# Side-chain changes in a minibinder against a Vibrio DUF3828 protein

The target was a DUF3828 domain-containing protein from Vibrio.

Target sequence: MKKYTLHIAFASLLSSTPVYALTPEELATVFFNKLPTEPESALDGLLASNPSIKTDDNQVMSLKALLKNYPNIHGKYQFSERICSYSIGEHIKRLTYIAGYEKSPMMFDFIFYNDGDEWQLNSIDTDTMDISTILNNKELCNVSKS

Starting binder sequence: SITIRFRYYSNGVYIKVIIDPVKVDGKDRYRVTITRIKDGKKKIYILYFPFDPYGPAFLDLLLAIRAIVEELL

In silico complex, binder last:
Amino acid sequence: MKKYTLHIAFASLLSSTPVYALTPEELATVFFNKLPTEPESALDGLLASNPSIKTDDNQVMSLKALLKNYPNIHGKYQFSERICSYSIGEHIKRLTYIAGYEKSPMMFDFIFYNDGDEWQLNSIDTDTMDISTILNNKELCNVSKS
Amino acid sequence: SITIRFRYYSNGVYIKVIIDPVKVDGKDRYRVTITRIKDGKKKIYILYFPFDPYGPAFLDLLLAIRAIVEELL
Repeated sequence: MKKYTLHIAFASLLSSTPVYALTPEELATVFFNKLPTEPESALDGLLASNPSIKTDDNQVMSLKALLKNYPNIHGKYQFSERICSYSIGEHIKRLTYIAGYEKSPMMFDFIFYNDGDEWQLNSIDTDTMDISTILNNKELCNVSKS
Repeated sequence: SITIRFRYYSNGVYIKVIIDPVKVDGKDRYRVTITRIKDGKKKIYILYFPFDPYGPAFLDLLLAIRAIVEELL
């Protein structure tokens, strides 16, 4: 009875996986990519950047309700577009987006804070304005060409 | 922080709507605050709706806001 035992050295490559921190723009892109099909998950993913935010907070639930119901009133989601970008030093960034629906846009105004290690969402403001109001809104940020 | 706001402008009439979850007598409600500016004159309307973000009542709240704004413009 002969058995051949091939000893293959099983080297477990315990490589450190690079930790890749997302930029504010990447966080927003992930959010808008999920928004049309998974609005609640899209928001949870964005809020996860800030460990101080509770997902069962009434404001979070209310924004989820808005995002789920907006297409029922204003038609199918069509596109997103960043219209403003403003930085205060290296630690604060404001991004403004339009999410386009068939009948009306929704504006998103994000403020991100970097604590020295990672970007976290500090605030999210939604504003469902008609086109005339958008054209007359003097509060739109000064857009840095990037 | 999180803000839910609607803004409308037509023929010199400006309307701002804010939706806030609040407690009224220990019960969760939606407070809808409507600010209307016409001819330099500001009026504020405050309405309360059931707090039901997961049910059909939230869509009814949004439709009610749209109807009220259409009347005020």

Every structure and binding outcome here was predicted by computation, and none was measured.

## Trial 1: F6V/R66H

The predicted effect of F6V/R66H was strongly negative. F6, on the binder's first strand, had rested against target L66 and T128, while R66, on its helix, had touched target I73. The variant could not be placed reliably on the target. Shorter side chains may have left gaps at either site, but the pairing hid which mattered. The starting sequence remained the working design.

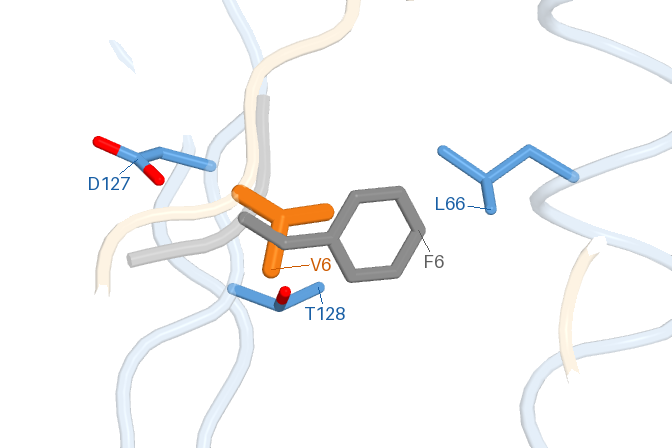
F6V beside target L66, D127 and T128, with the old side chain in gray, the new one in orange and target residues in blue. These views use one predicted model apiece and draw its polar contacts as dashes; only those that persist from model to model count as bonds in the text.

## Trial 2: Y30W

Y30W had a large negative predicted effect and was set aside. On the binder's third strand, Y30 had lain against target S62 and hydrogen-bonded to it. With tryptophan in this sequence, no dependable model of the complex emerged, so there were no new contacts to explain the result.

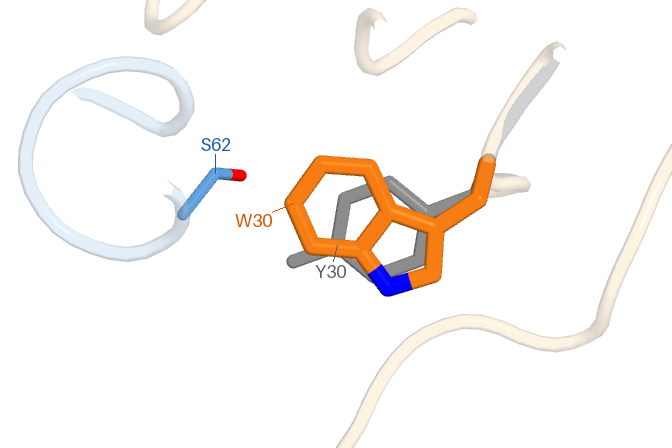
Y30W near target S62, with the variant overlaid on the earlier design's pose.

## Trial 3: S10K

For S10K, the predicted effect was positive, and the change entered the working design. Neither serine nor lysine at this first-strand position kept a consistent contact with the target. Elsewhere, binder R5 came near target K145, but like charges would be expected to repel, so the contacts did not account for the gain.

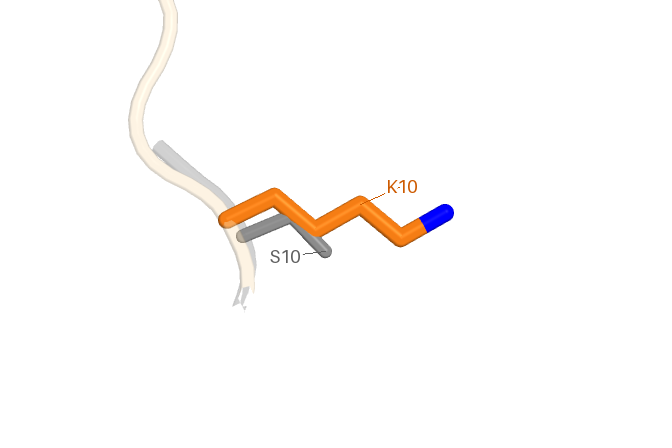
S10K, with no target residue near enough to be drawn.

## Trial 4: R5E/F58L

Together, R5E/F58L produced a strongly negative predicted effect. R5, on the binder's first strand, had formed salt bridges with target D125 and D127, and F58, on its helix, had nestled against target A65, L66 and N69. The variant had no trustworthy bound arrangement. Glutamate was probably repelled by the aspartates, although losing the aromatic ring could also have contributed.

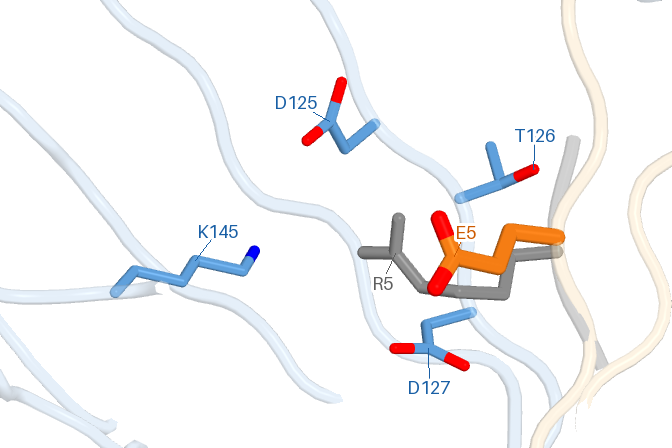
R5E overlaid on the earlier design's pose, with target D125, T126, D127 and K145.

## Trial 5: I2V/L62F

The predicted effect of I2V/L62F was sharply negative. On the binder's first strand, I2 had touched target Q59, V60 and L63. Valine lost V60 but added contact with target I124 and a backbone hydrogen bond to Q59. On the binder's helix, F62 met target L66 and I73 just as leucine had, while binder F58 lost target N69. A smaller side chain on the strand or a bulkier one on the helix may have spoiled the fit, but neither change was tested alone.

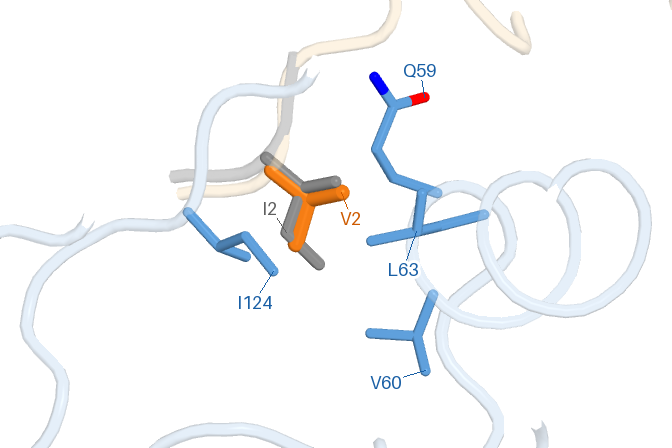
I2V among target Q59, V60, L63 and I124.

## Trial 6: L62A

L62A was strongly negative in its predicted effect. The leucine had reached from the binder's helix to target L66 and I73, and without it the binder's placement became uncertain. Alanine's lone methyl group was probably too short to cover this hydrophobic patch or to support the helix beside it.

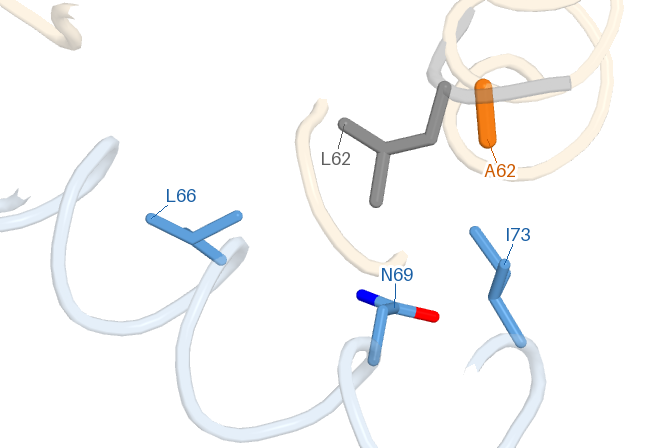
L62A superimposed on the earlier design's pose, near target L66, N69 and I73.

## Trial 7: I4N

With I4N came a large negative predicted effect. I4, on the binder's first strand, had fitted against target S62, L63 and L66. Asparagine kept only L66 and formed a hydrogen bond to target T126, while binder F6 regained contact with target L66. The new bond apparently did not repay the lost packing and the cost of moving a polar amide out of water.

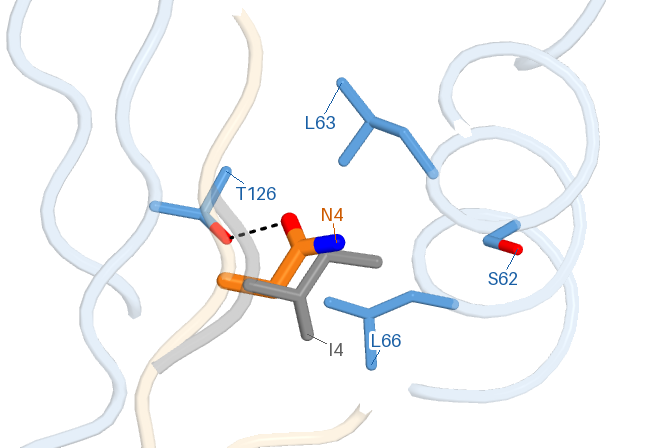
I4N with target S62, L63, L66 and T126.

## Trial 8: F51V

The change F51V gave a strongly negative predicted effect. From a binder loop, F51 had leaned on target N58 and M61, whereas the valine variant yielded no convincing complex. A short, branched side chain likely could not span the surface that the flat ring had covered.

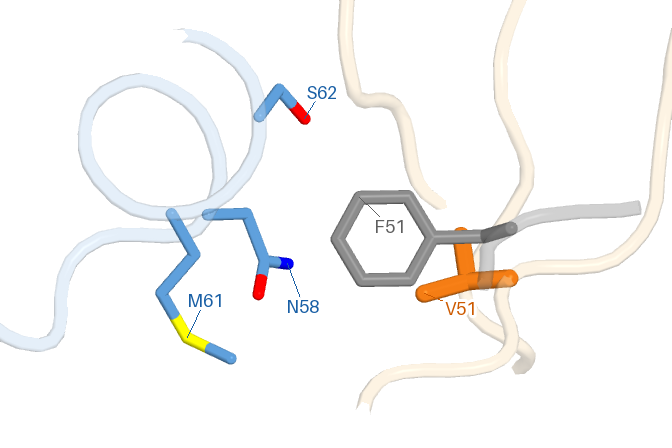
F51V next to target N58, M61 and S62.

## Trial 9: F6K

For F6K, the predicted effect was heavily negative. In the working design, binder F6 had lain against target T128; with lysine, the binding mode was unresolved. Both this variant and the one carrying valine in trial 1 fared poorly, suggesting that this strand position needed a large nonpolar side chain.

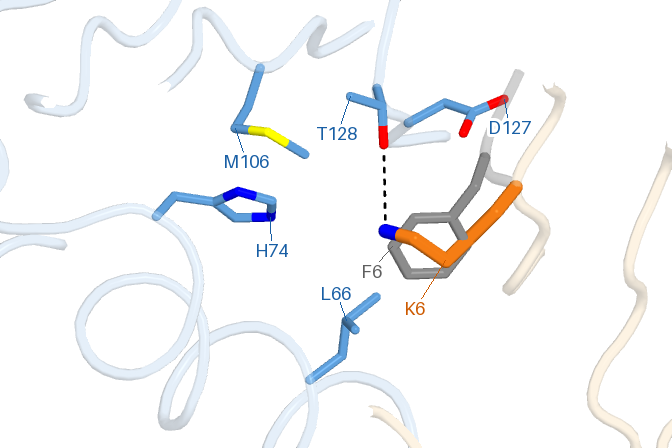
F6K with target L66, H74, M106, D127 and T128.

## Trial 10: R5K/D20S

R5K/D20S had a negative predicted effect. Binder K5 preserved the backbone hydrogen bonds to target T126 and T128 and the salt bridge to D127, but lost the bridge to D125. On the binder's second strand, D20 had only grazed target Q59, and serine made no lasting contact. Binder R66 also regained contact with target I73. Arginine's broad charged group may have suited the aspartates better than lysine's compact tip, though D20S could not be excluded as the cause.

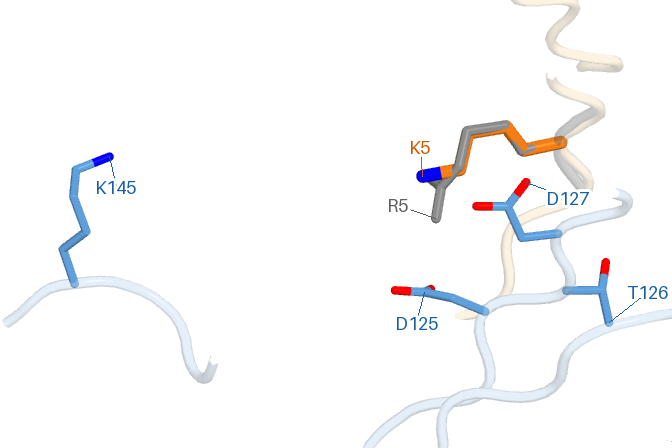
R5K alongside target D125, T126, D127 and K145.

## Trial 11: I4L/F58V

The pair I4L/F58V carried a large negative predicted effect. Binder L4 touched target S62, L63 and L66, as isoleucine had. Binder V58 retained target A65 and N69 but no longer reached L66, and binder F51 lost target M61. The shortened helix side chain was a plausible cause, although leucine's different shape on the strand may have mattered too.

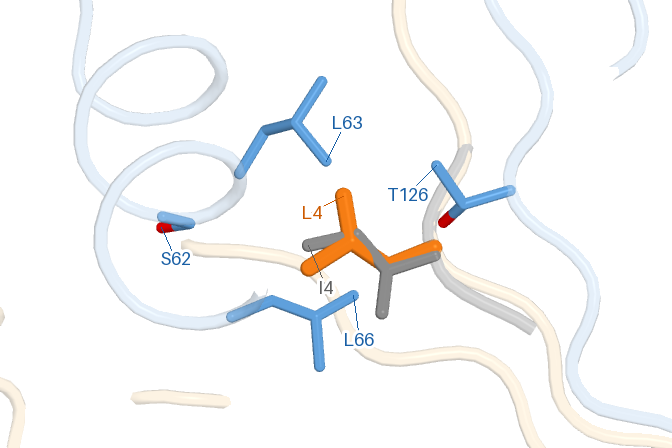
I4L among target S62, L63, L66 and T126.

## Trial 12: F51Y

The predicted effect of F51Y was negative. In the binder's loop, tyrosine stayed against target N58 and added a hydrogen bond to it, but gave up the contact with target M61. The penalty was smaller than with valine, suggesting that keeping the ring helped, while the added hydroxyl may have shifted how it sat.

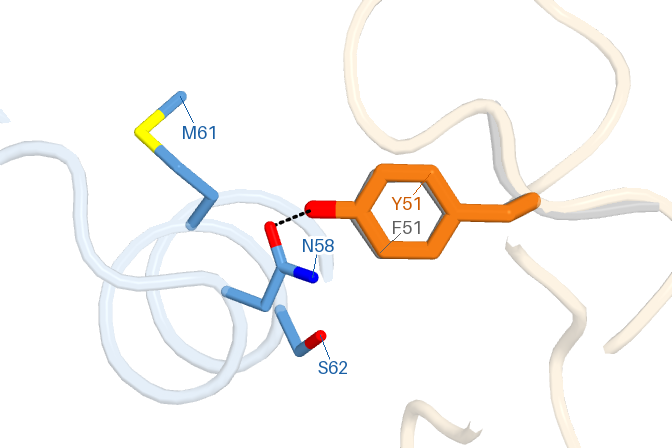
F51Y beside target N58, M61 and S62.

## Trial 13: F58Y

F58Y came out negative in predicted effect. On the binder's helix, tyrosine met the same target residues as phenylalanine: A65, L66 and N69. Elsewhere, binder Y30 lost its hydrogen bond to target S62, and binder R5 was no longer near target K145. The hydroxyl may have disturbed its surroundings even though the ring's own partners were unchanged.

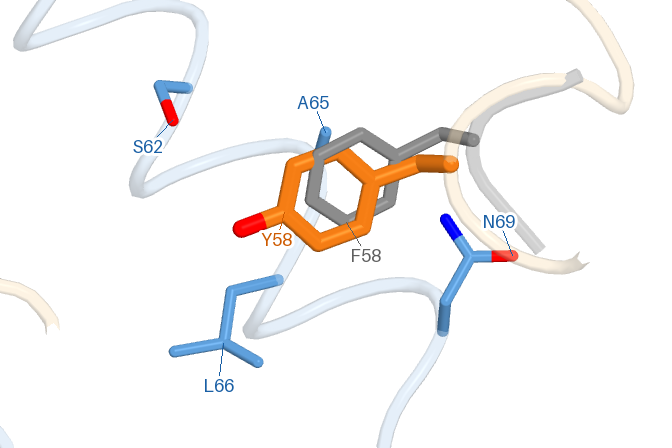
F58Y with target S62, A65, L66 and N69.

## Trial 14: L47I/L61M

L47I/L61M had a positive predicted effect, and both changes joined S10K in the working design. Position 47 lay on the binder's fourth strand and position 61 on its helix, and neither engaged the target consistently before or after. An adjustment within the binder's own fold was possible, but the contacts gave no explanation, and neither change could be credited alone.

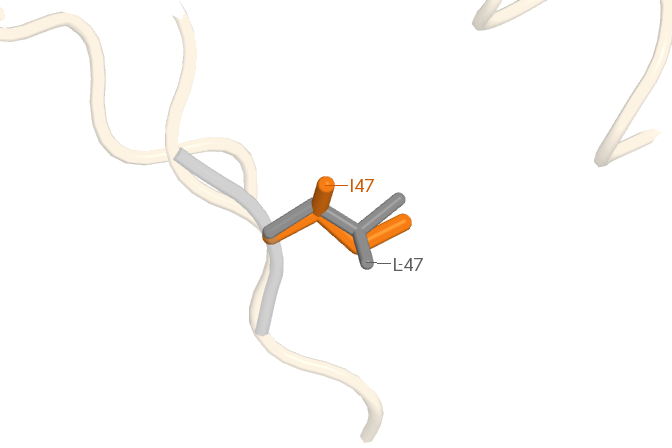
L47I, with no target residue within drawing range.

## Trial 15: F58L

On its own, F58L had a strongly negative predicted effect. Leucine kept target A65 and N69 but lost L66, as valine had in trial 11. Farther along the helix, binder L59 lost target N72 and binder L63 lost target I73, although binder I2 gained target I124. The phenyl ring's reach toward target L66 therefore seemed to help seat the whole helix. This also meant that trial 4 could not be blamed on charge reversal alone.

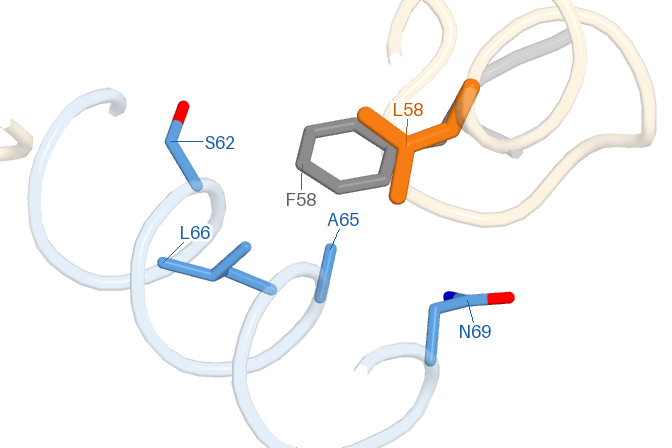
F58L near target S62, A65, L66 and N69.

## Trial 16: Y30W

Made on the updated working design, Y30W had a positive predicted effect and was kept. Like tyrosine, binder W30 lay against target S62 and hydrogen-bonded to it, while binder L62 lost contact with target L66. Tryptophan offers a broader ring that can still donate a hydrogen bond, but the contacts did not show why it was preferred.

The same change had been strongly negative in trial 2, before S10K/L47I/L61M were present. Its predicted effect apparently depended on the rest of the sequence, including positions without lasting target contacts.

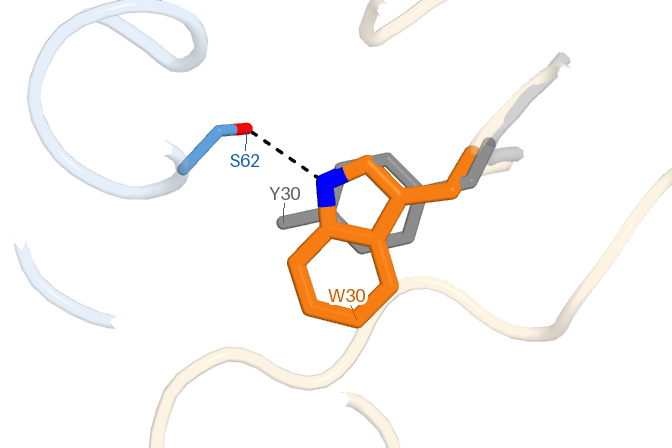
Y30W beside target S62.

## Trial 17: I2S/P53E

For I2S/P53E, the predicted effect was severely negative. Binder I2 had sat among target Q59, V60, L63 and I124, and P53, in a binder loop, had touched target M61. No reliable complex was obtained for the variant. Both changes put polar groups against largely nonpolar surfaces, so either could have been responsible.

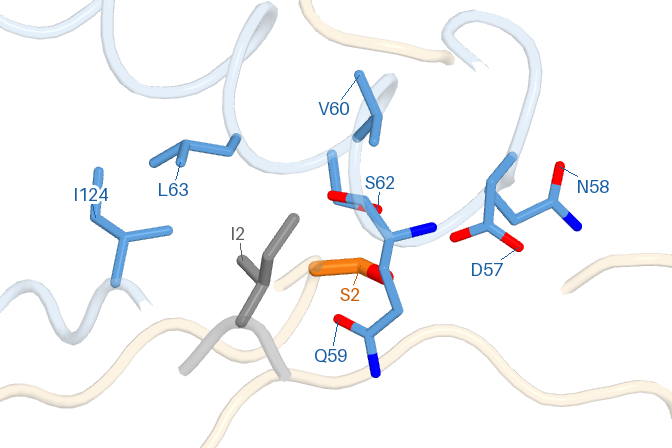
I2S overlaid on the earlier design's pose, with target D57, N58, Q59, V60, S62, L63 and I124.

## Trial 18: F51I/L59Y

F51I/L59Y brought a large negative predicted effect. In the working design, loop residue F51 had touched target N58, and helix residue L59 had met target N72 and I73. The variant's position on the target was left in doubt. Removing the loop's ring echoed F51V, but tyrosine might also have crowded the helix contact.

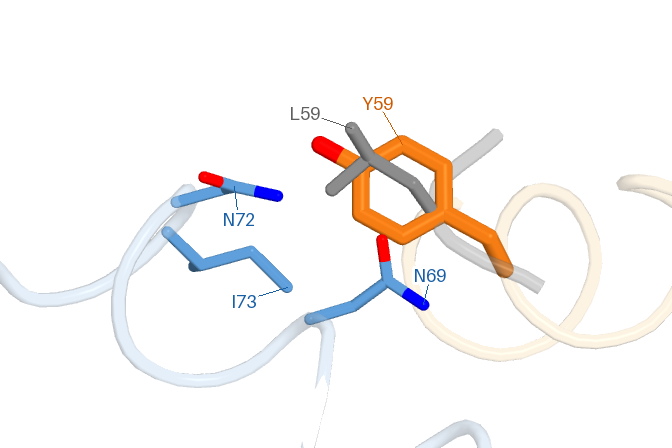
L59Y next to target N69, N72 and I73.

## The resulting design

The best variant in the series was the working design from trial 16, carrying S10K/Y30W/L47I/L61M. Relative to the start, the combined predicted effect was strongly positive, and the interface was modelled with confidence.

Final binder sequence: SITIRFRYYKNGVYIKVIIDPVKVDGKDRWRVTITRIKDGKKKIYIIYFPFDPYGPAFLDMLLAIRAIVEELL

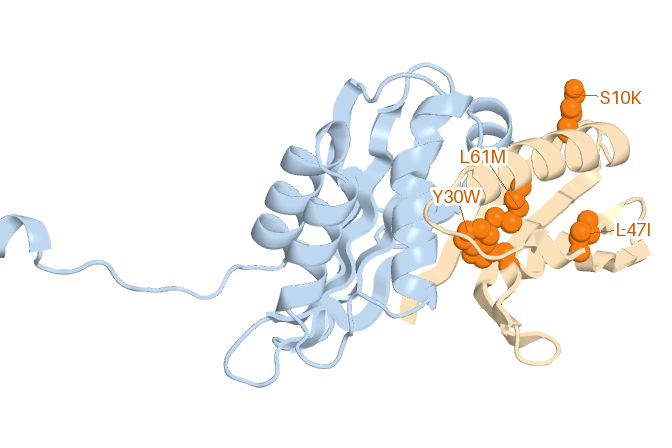
The whole final complex, with the target in pale blue, the binder in pale orange and side chains that differ from the start as orange spheres.

## What this target wants from a binder

The predictions favored a binder whose first strand paired, backbone to backbone, with the target strand from N122 to T128. One face of that strand carried the nonpolar I2, I4 and F6, covering target residues that included V60, L63, L66, I124 and T128. On the other face, binder T3 hydrogen-bonded to target D125, and the positively charged binder residues R5 and R7 formed salt bridges with target D127.

On the binder's helix, the predictions favored phenylalanine at 58, against target A65, L66 and N69, with leucines at 59, 62 and 63 around target I73. They also favored phenylalanine at binder position 51 beside target N58, while binder P53 and Y54 covered target M61. At binder position 30, a hydrogen-bonding aromatic residue met target S62, with tryptophan preferred only in the sequence carrying binder K10, I47 and M61.

The changes to avoid, by these predictions, were polar or charged side chains at binder positions 4 and 6, smaller ones at 51, 58 and 62, and, less severely, an added hydroxyl on the rings at 51 and 58. Replacements of binder I2, R5, P53 and L59 were disfavored only in pairs, so the case for keeping each of those was less certain.